Side-chain swaps in a minibinder against a putative gamma-glutamylcyclotransferase

The target was a putative gamma-glutamylcyclotransferase from Cellvibrionales.

Target sequence: MQAIFLYGSLMDTEIRRHVFADTVSPGQVRPAVARDHRTLTYPGETFPILVPQPGGLVQGEVLLSPNSEALARMAFYEGDEYGMAALNIELENGQQLTAHYNQASNEELPVTEPWCFHQWQRSERDTLVEMCRQYMHRCWGKMSVLEADAVWQELQSLRA

Starting binder sequence: QSSEDIEFEFAQFLEKATNKWKELEKKDDVDPEEARSDFTKEFFRDFDEFLDKFDGLDGLDEDSYEFLFLAFKEFFVFLFFR

Computed backbone of the complex, before any changes:
């Protein structure tokens, strides 16, 4: 069973709806924790990176058994700033499994603040939901990520 | 199947998909955006069929899965529709 650990904006149900459309059902997403990790705000941005931290705990979610289109949609949304890595996660029933997560491409990031999903939902979410809706609607299946970057920059400039 | 087998099979799959796109792109009477949308839908049907040889994504070992995901991302970021 292939699994993706979600620790950022894709934990938001509406963001997921716009990114994945009908390729992911609600039952495919379950609560999960990553031990010995924490989330930090990517410097200068509002989204997180997942980093090792002995004794840390990230309360995230796991996307179980994504199909090929779901993976491609996620990659299109995440863009070229993230690689792919694996970690051990724990489900609510204590079951352990290996999941993949989008790893930030810059390992030597400066000191940054902890990232909190619920605080992000209160302050940043509504803007990203609308940008994500327009981005995926206009770009997915119609252009490359390189072409789509121009659309994202346009959306950012209108909403900033 | 070994990771070498899936890498070879996936390269052949991408070559076929690229050739299908080039044939579709040659048609002067097709709206480019509609052609890309139609190609994208067909691509995922064809890819799911390809994956059936390996019992789907869940049938892959870790190295094969990571290879396909990174190659898939490279394809969509830099190569698709080029």
């Amino acid at each position: 069973m292939q699994a993706i650990f979600l620790y950022g904006s894709l934990m938001d149900t509406e963001i997921r709806r716009h990114v994945f459309a009908d390729t992911v059902s609600p039952g495919q997403v379950r609560p999960a924790v990553a031990r010995d990790h924490r989330t930090l705000t990517y410097p200068g941005e509002t989204f997180p990176i997942l980093v090792p931290q002995p004794g840390g705990l990230v309360q995230g979610e796991v996307l179980l058994s994504p199909n090929s289109e779901a993976l491609a949609r996620m990659a299109f949304y995440e863009g070229d700033e993230y690689g792919m890595a694996a970690l051990n996660i724990e489900l609510e029933n204590g079951q352990q499994l290996t999941a993949h997560y989008n790893q930030a491409s810059n390992e030597e990031l400066p000191v940054t603040e902890p990232w909190c999903f619920h605080q992000w939902q209160r302050s940043e979410r509504d803007t990203l939901v609308e940008m994500c809706r327009q981005y995926m609607h206009r770009c997915w299946g119609k252009m490359s990520v390189l072409e789509a970057d121009a659309v994202w920059q346009e959306l950012q400039s209108l909403r900033a | 199947q070994s990771s070498e087998d899936i890498e070879f099979e996936f390269a052949q799959f991408l070559e076929k998909a690229t050739n299908k796109w080039k044939e579709l792109e040659k048609k002067d009477d097709v709206d480019p955006e509609e052609a890309r949308s139609d190609f994208t839908k067909e691509f995922f049907r064809d890819f799911d069929e390809f994956l059936d040889k390996f019992d789907g994504l869940d049938g892959l070992d870790e190295d094969s899965y990571e290879f396909l995901f990174l190659a898939f991302k490279e394809f969509f970021v830099f190569l698709f529709f080029r």

All structures and binding effects were predicted from modelled interfaces, and none was measured.

Design 1. R36N+K73M left computed binding about level with the starting binder, which remained the reference. In binder helix 2, R36 had hydrogen-bonded to the backbone of target K142 and formed a salt bridge with target E147; the shorter asparagine kept neither. In helix 3, M73 gave up the lysine's hydrogen bond to the target Y82 backbone but packed against target L71, A72 and A75. This packing, and a new salt bridge from binder E33 to target K142, may have offset the losses.

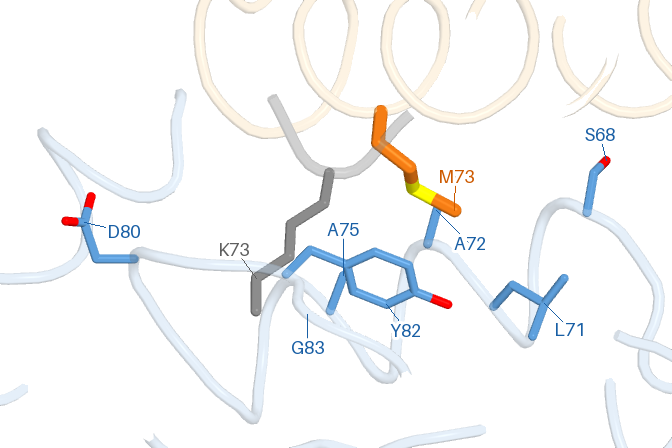
K73M near target L71, A72, A75 and Y82, with the old side chain gray, the new one orange and target residues blue. The close-ups each come from a single predicted structure, whose polar contacts are dashed; a bond that most other predictions lack is treated as absent in the text.

Design 2. L60N+F76L produced a large predicted loss. The backbone hydrogen bond from binder loop residue 60 to target Q2 disappeared. In helix 3, F76 had only grazed target A72, W140 and S144, and leucine grazed A72 alone. The binder shifted, and its T40 lost hold of target G141. The two hydrophobic residues may have helped seat the binder, but their effects were not separated.

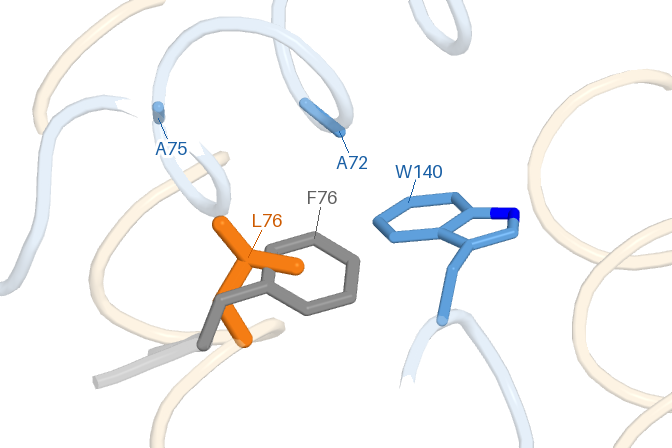
F76L with target A72, A75 and W140.

Design 3. D48S made no appreciable difference to computed binding. The aspartate in binder helix 2 had hydrogen-bonded to target S68, whereas serine made no lasting target contact. That bond therefore appeared dispensable, and the reference was kept.

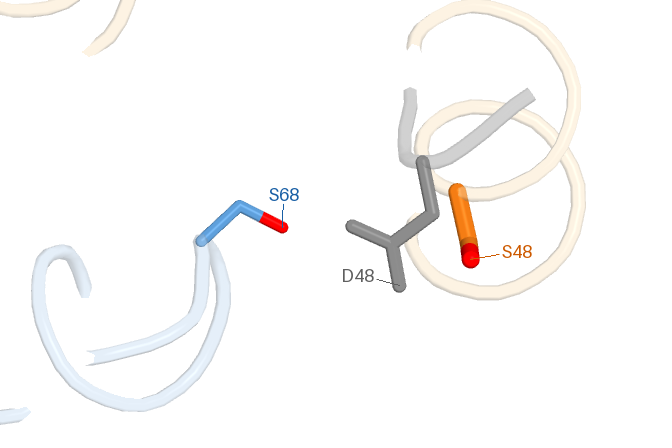
D48S with target S68.

Design 4. With D48Y+K73M, computed binding went down sharply. In the reference, these residues hydrogen-bonded to target S68 and the target Y82 backbone, but the variant could not be placed reliably, so its contacts were unknown. Because M73 had been tolerated in design 1 and a small residue at 48 in design 3, tyrosine's bulk was a plausible but untested cause.

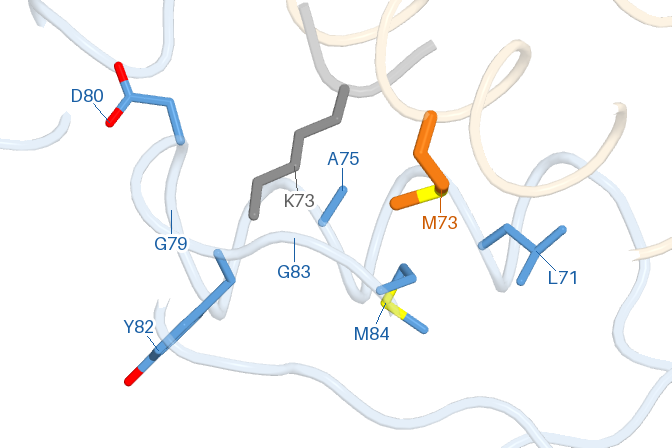
K73M with target L71, A75, G79 and Y82.

Design 5. A predicted loss followed E33W+Y65T. Tryptophan in binder helix 2 kept the packing on target K142 and added target M143. In helix 3, however, Y65 had lain against target Q2, L71 and H100, and threonine only brushed Q2. Binder F69 and F72 also lost packing on target L71 and A72, respectively. Removing the tyrosine ring probably loosened this patch, although the tryptophan may have contributed.

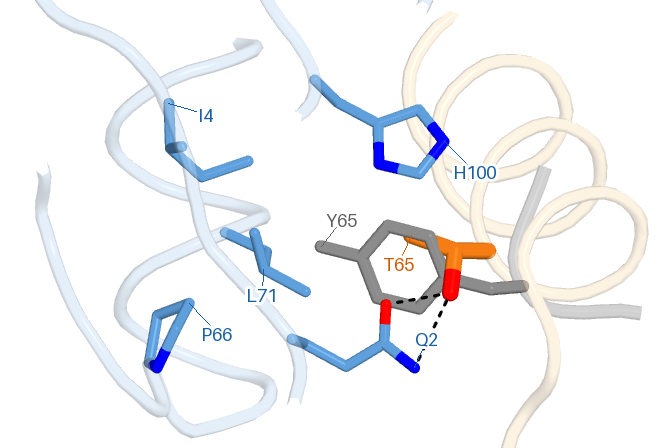
Y65T with target Q2, L71 and H100.

Design 6. F44H lowered computed binding. The phenylalanine in binder helix 2 had rested against target S68, E69, A72 and W140, and histidine retained only E69 and W140. A smaller, more polar ring seemed to cover this surface less well, and new packing between binder F80 and target K142 did not make up for it.

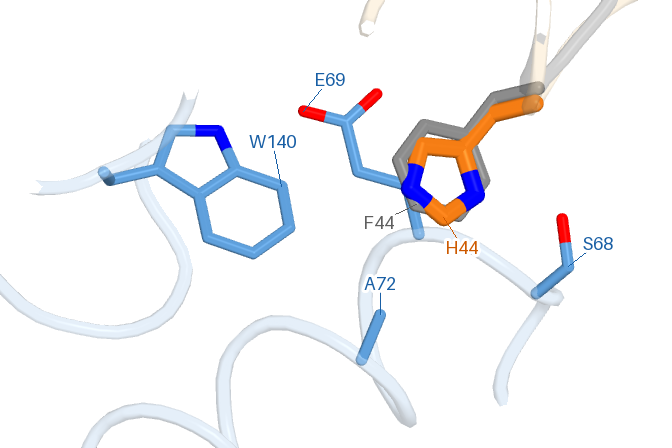
F44H with target S68, E69, A72 and W140.

Design 7. R36K+E66H gave a predicted loss. Lysine preserved the binder's contacts with target K142 but not the salt bridge to target E147. In helix 3, E66 had packed against and hydrogen-bonded to target H100, while histidine found no stable partner. The binder moved, and its L57 and L60 lost their backbone bonds to target Q2. Since design 1 had tolerated losing the same salt bridge, E66H was the likelier cause.

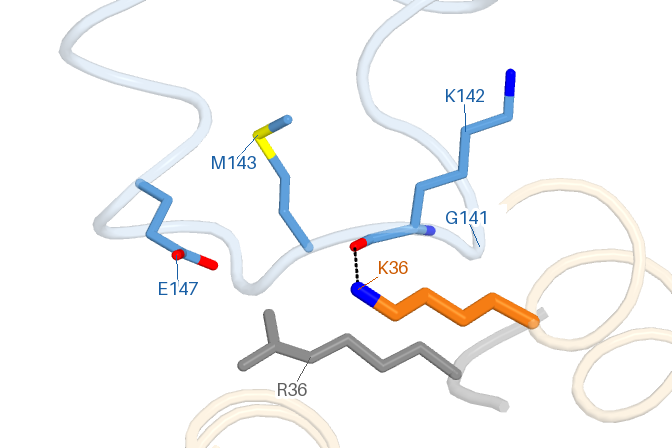
R36K with target G141, K142, M143 and E147.

Design 8. E62D+V77K brought a large predicted gain and became the reference. Both swaps lay in binder helix 3. The shorter D62 packed on target H100, which glutamate had scarcely reached. V77 had simply packed against target V145, whereas lysine formed a salt bridge with target D80, packed on target L146 and made backbone-to-backbone hydrogen bonds with V145 and L146. Binder L79 also paired with the target S144 backbone, and binder Y65 and L68 gained packing on target M84 and L71. A long, positive side chain suited the acidic D80 and plausibly anchored this backbone pairing, but neither swap was tested alone.

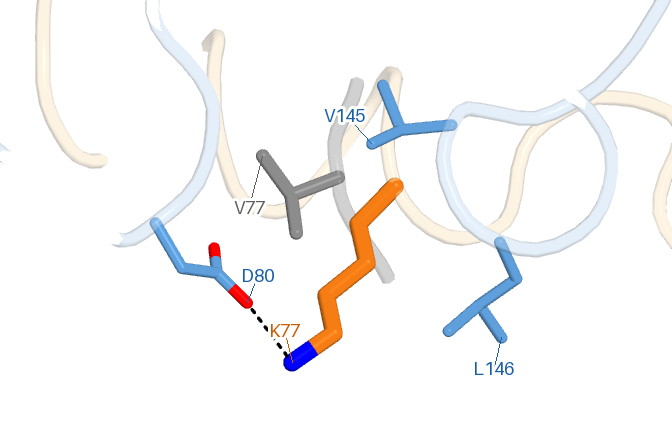
V77K with target D80, V145 and L146.

Design 9. Computed binding went down with F69L. The ring in binder helix 3 had spanned target L71, M74, A75 and M84, and leucine reached only L71 and M84. The packing that binder Y65 and L68 had just gained was also lost. Hydrophobicity alone was apparently insufficient, as this broad nonpolar patch seemed to need the larger aromatic surface.

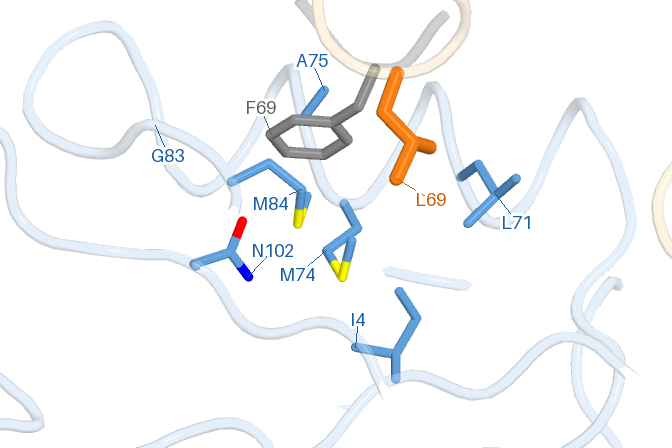
F69L with target L71, M74, A75 and M84.

Design 10. F81R yielded a predicted gain and was carried forward as the reference. In the binder's terminal loop, phenylalanine had touched target S144, L146 and E147. Arginine packed only on L146, while binder F69 added contact with target G83. No salt bridge to target E147 appeared, and the contacts did not readily explain the gain. A polar side chain may have suited this loop position better.

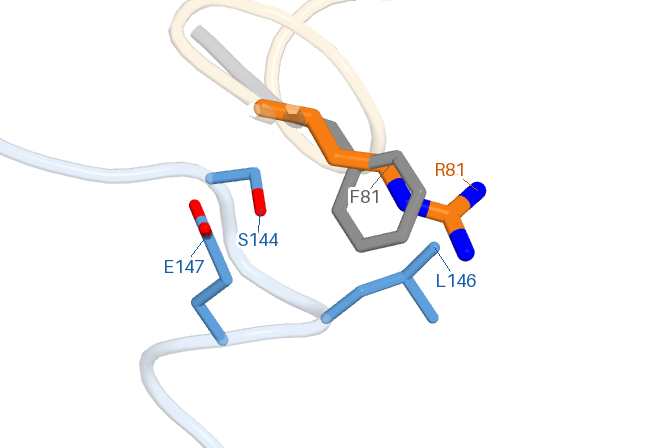
F81R with target S144, L146 and E147.

Design 11. E33A+F76W caused a large drop in computed binding. Alanine removed the salt bridge that binder E33 made with target K142 in the reference. Binder F76 by now packed against target A72, F76 and W140; tryptophan kept only W140, along with the backbone bond to target V145. The larger ring may have fitted poorly, and the lost charge pair may have added to the cost.

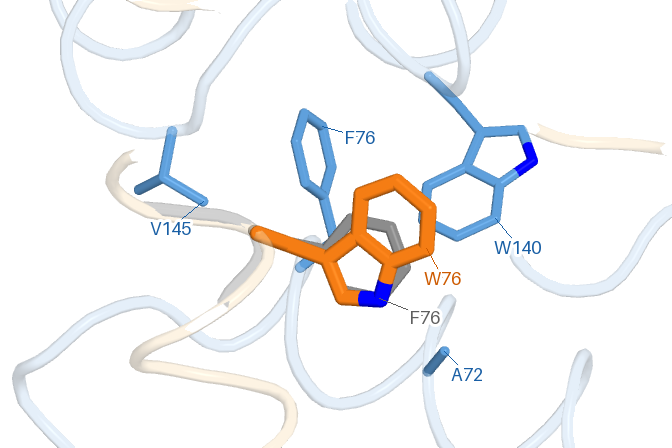
Binder F76W with target A72, F76, W140 and V145.

Design 12. S37Y+L70S resulted in a large predicted loss. Binder S37 in helix 2 had been only marginally in contact with target G141, and tyrosine added packing and a backbone hydrogen bond there. Serine at 70, in helix 3, gave up a faint contact with target G83. These direct changes did not account for the result. Elsewhere, binder E66 lost target M84 and binder F76 lost target F76, suggesting that helix 3 sat less well.

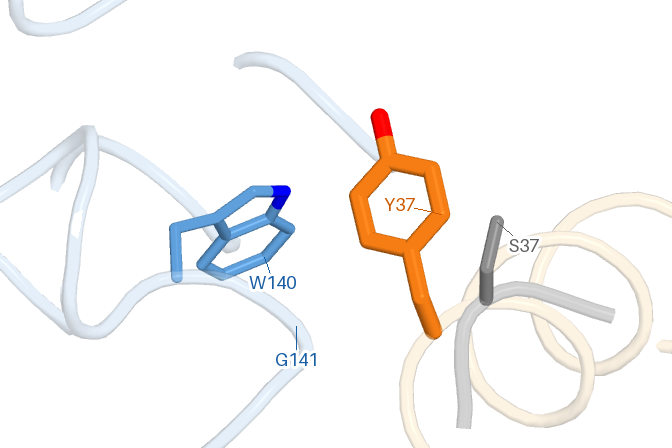
S37Y with target W140 and G141.

Design 13. F44Y+D48S sent computed binding far down. Tyrosine kept target E69, A72 and W140 but lost target S68, as did serine at 48, and the salt bridge from binder E33 to target K142 broke. D48S alone had been neutral on the earlier reference, which pointed to the added hydroxyl at 44. Together with design 6, this suggested that the site preferred a wholly nonpolar ring.

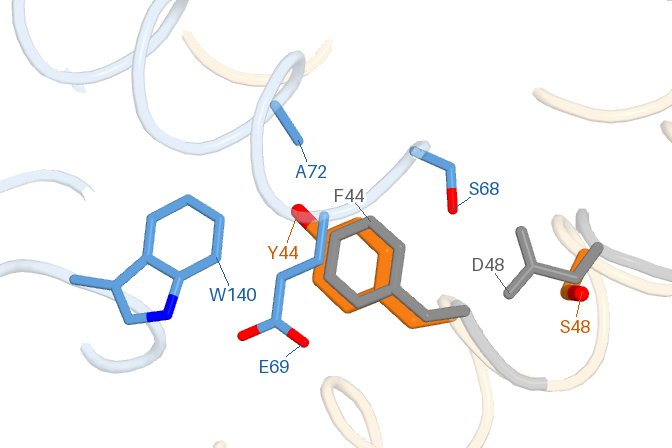
F44Y+D48S with target S68, E69, A72 and W140.

Design 14. The outcome of D62N+F76Y was a large predicted loss. Asparagine at binder position 62 still packed on target H100, though without a negative charge. Tyrosine at 76, like tryptophan earlier, retained target W140 and the V145 backbone bond but lost target A72 and F76. Binder E66 and L68 also lost packing, and the E33 salt bridge disappeared. A close fit for phenylalanine would agree with all three replacements at 76, although each came with a second swap.

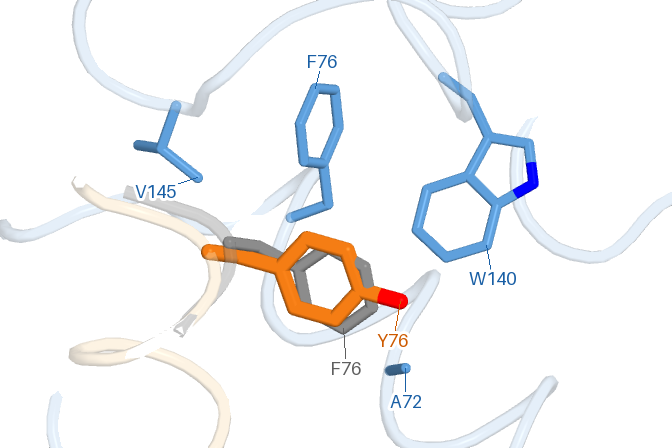
Binder F76Y with target A72, F76, W140 and V145.

Design 15. For K77N+R81L, computed binding fell steeply. Binder N77 hydrogen-bonded to the backbone of target V145 and L146 and still packed on L146, but the salt bridge to target D80 was gone. Leucine at 81 touched target L146 and E147. Losing the charge pair was a likely cause, but the return to a hydrophobic residue at 81, which design 10 had disfavored, could also have mattered.

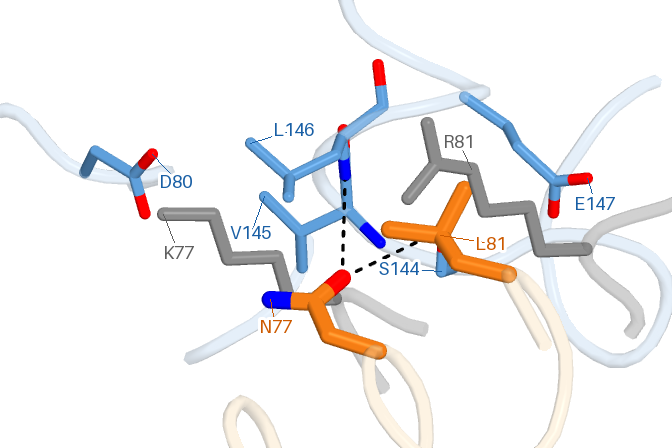
K77N+R81L with target D80, V145, L146 and E147.

Design 16. R81Q+R82N left computed binding essentially unchanged, and the reference stood. At the binder's C-terminus, glutamine exchanged arginine's packing on target L146 for glancing contacts, while N82 made a backbone hydrogen bond to target E147, which R82 had hardly reached. Positive charge thus seemed unnecessary here, unless the new bond masked a cost.

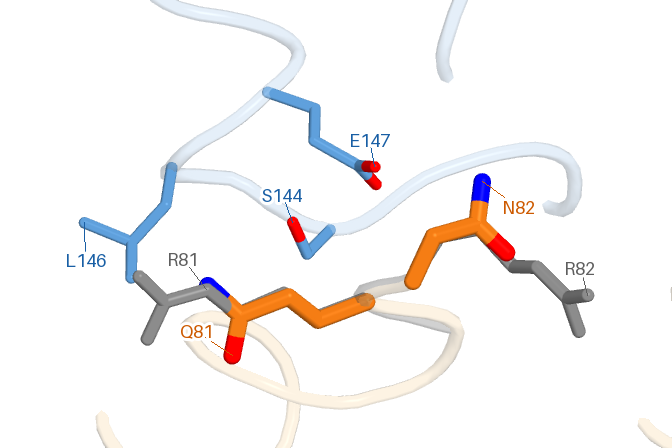
R81Q+R82N with target S144, L146 and E147.

Design 17. F80L on its own led to a large predicted loss. Leucine in the binder's terminal loop touched the same target residues as phenylalanine: G141, K142 and M143. However, binder K77 lost its backbone pairing with target L146, bonding to target S144 instead, and binder R81 and L68 lost packing on target L146 and L71. The ring probably held the neighboring residues in register against the target.

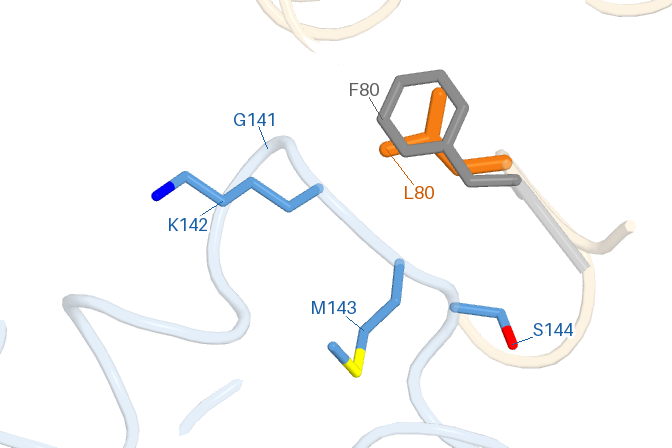
F80L with target G141, K142, M143 and S144.

The best binder overall was design 10, which carried E62D+V77K+F81R and showed a large predicted gain over the start, with a confidently modelled interface.

Final binder sequence: QSSEDIEFEFAQFLEKATNKWKELEKKDDVDPEEARSDFTKEFFRDFDEFLDKFDGLDGLDDDSYEFLFLAFKEFFKFLFRR

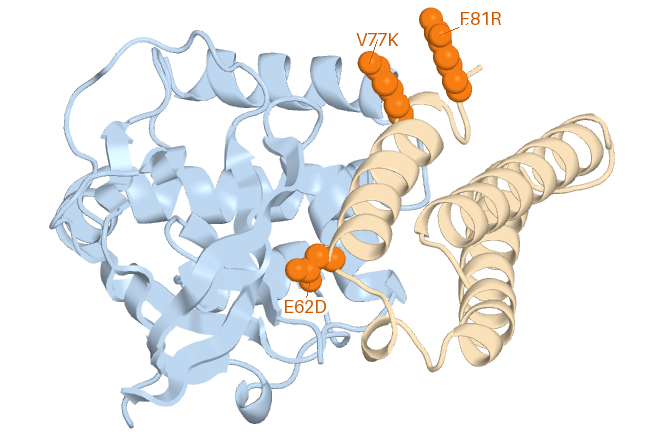
The whole final complex, with the target pale blue, the binder pale orange and the side chains that differ from the start as orange spheres.

The predictions favored an interface carried by aromatic binder residues. Single swaps supported phenylalanine at 44, against target S68, E69, A72 and W140; at 69, against target L71, M74, A75 and M84; and at 80, against target G141 to M143. Paired swaps suggested keeping binder F76 against target A72, F76 and W140, and binder Y65 against target Q2, L71 and H100.

Around this core, the models favored lysine at binder position 77, facing target D80, with the nearby backbone paired to target S144 to L146. They also leaned toward acidic binder residues at 62 and 66 beside target H100, though these preferences, like that at 77, rested on paired swaps. Position 81 did best with a polar residue, while the polar side-chain contacts of binder R36, D48 and K73 appeared replaceable on the starting binder.

The changes to avoid, by these predictions, were shrinking the core rings to leucine or threonine, making the ring at 44 more polar, enlarging the ring at 76 and removing the charge at 77. Tyrosine at 37 or 48 and serine at 70 were also suspect, each having appeared only in a pair with a large predicted loss.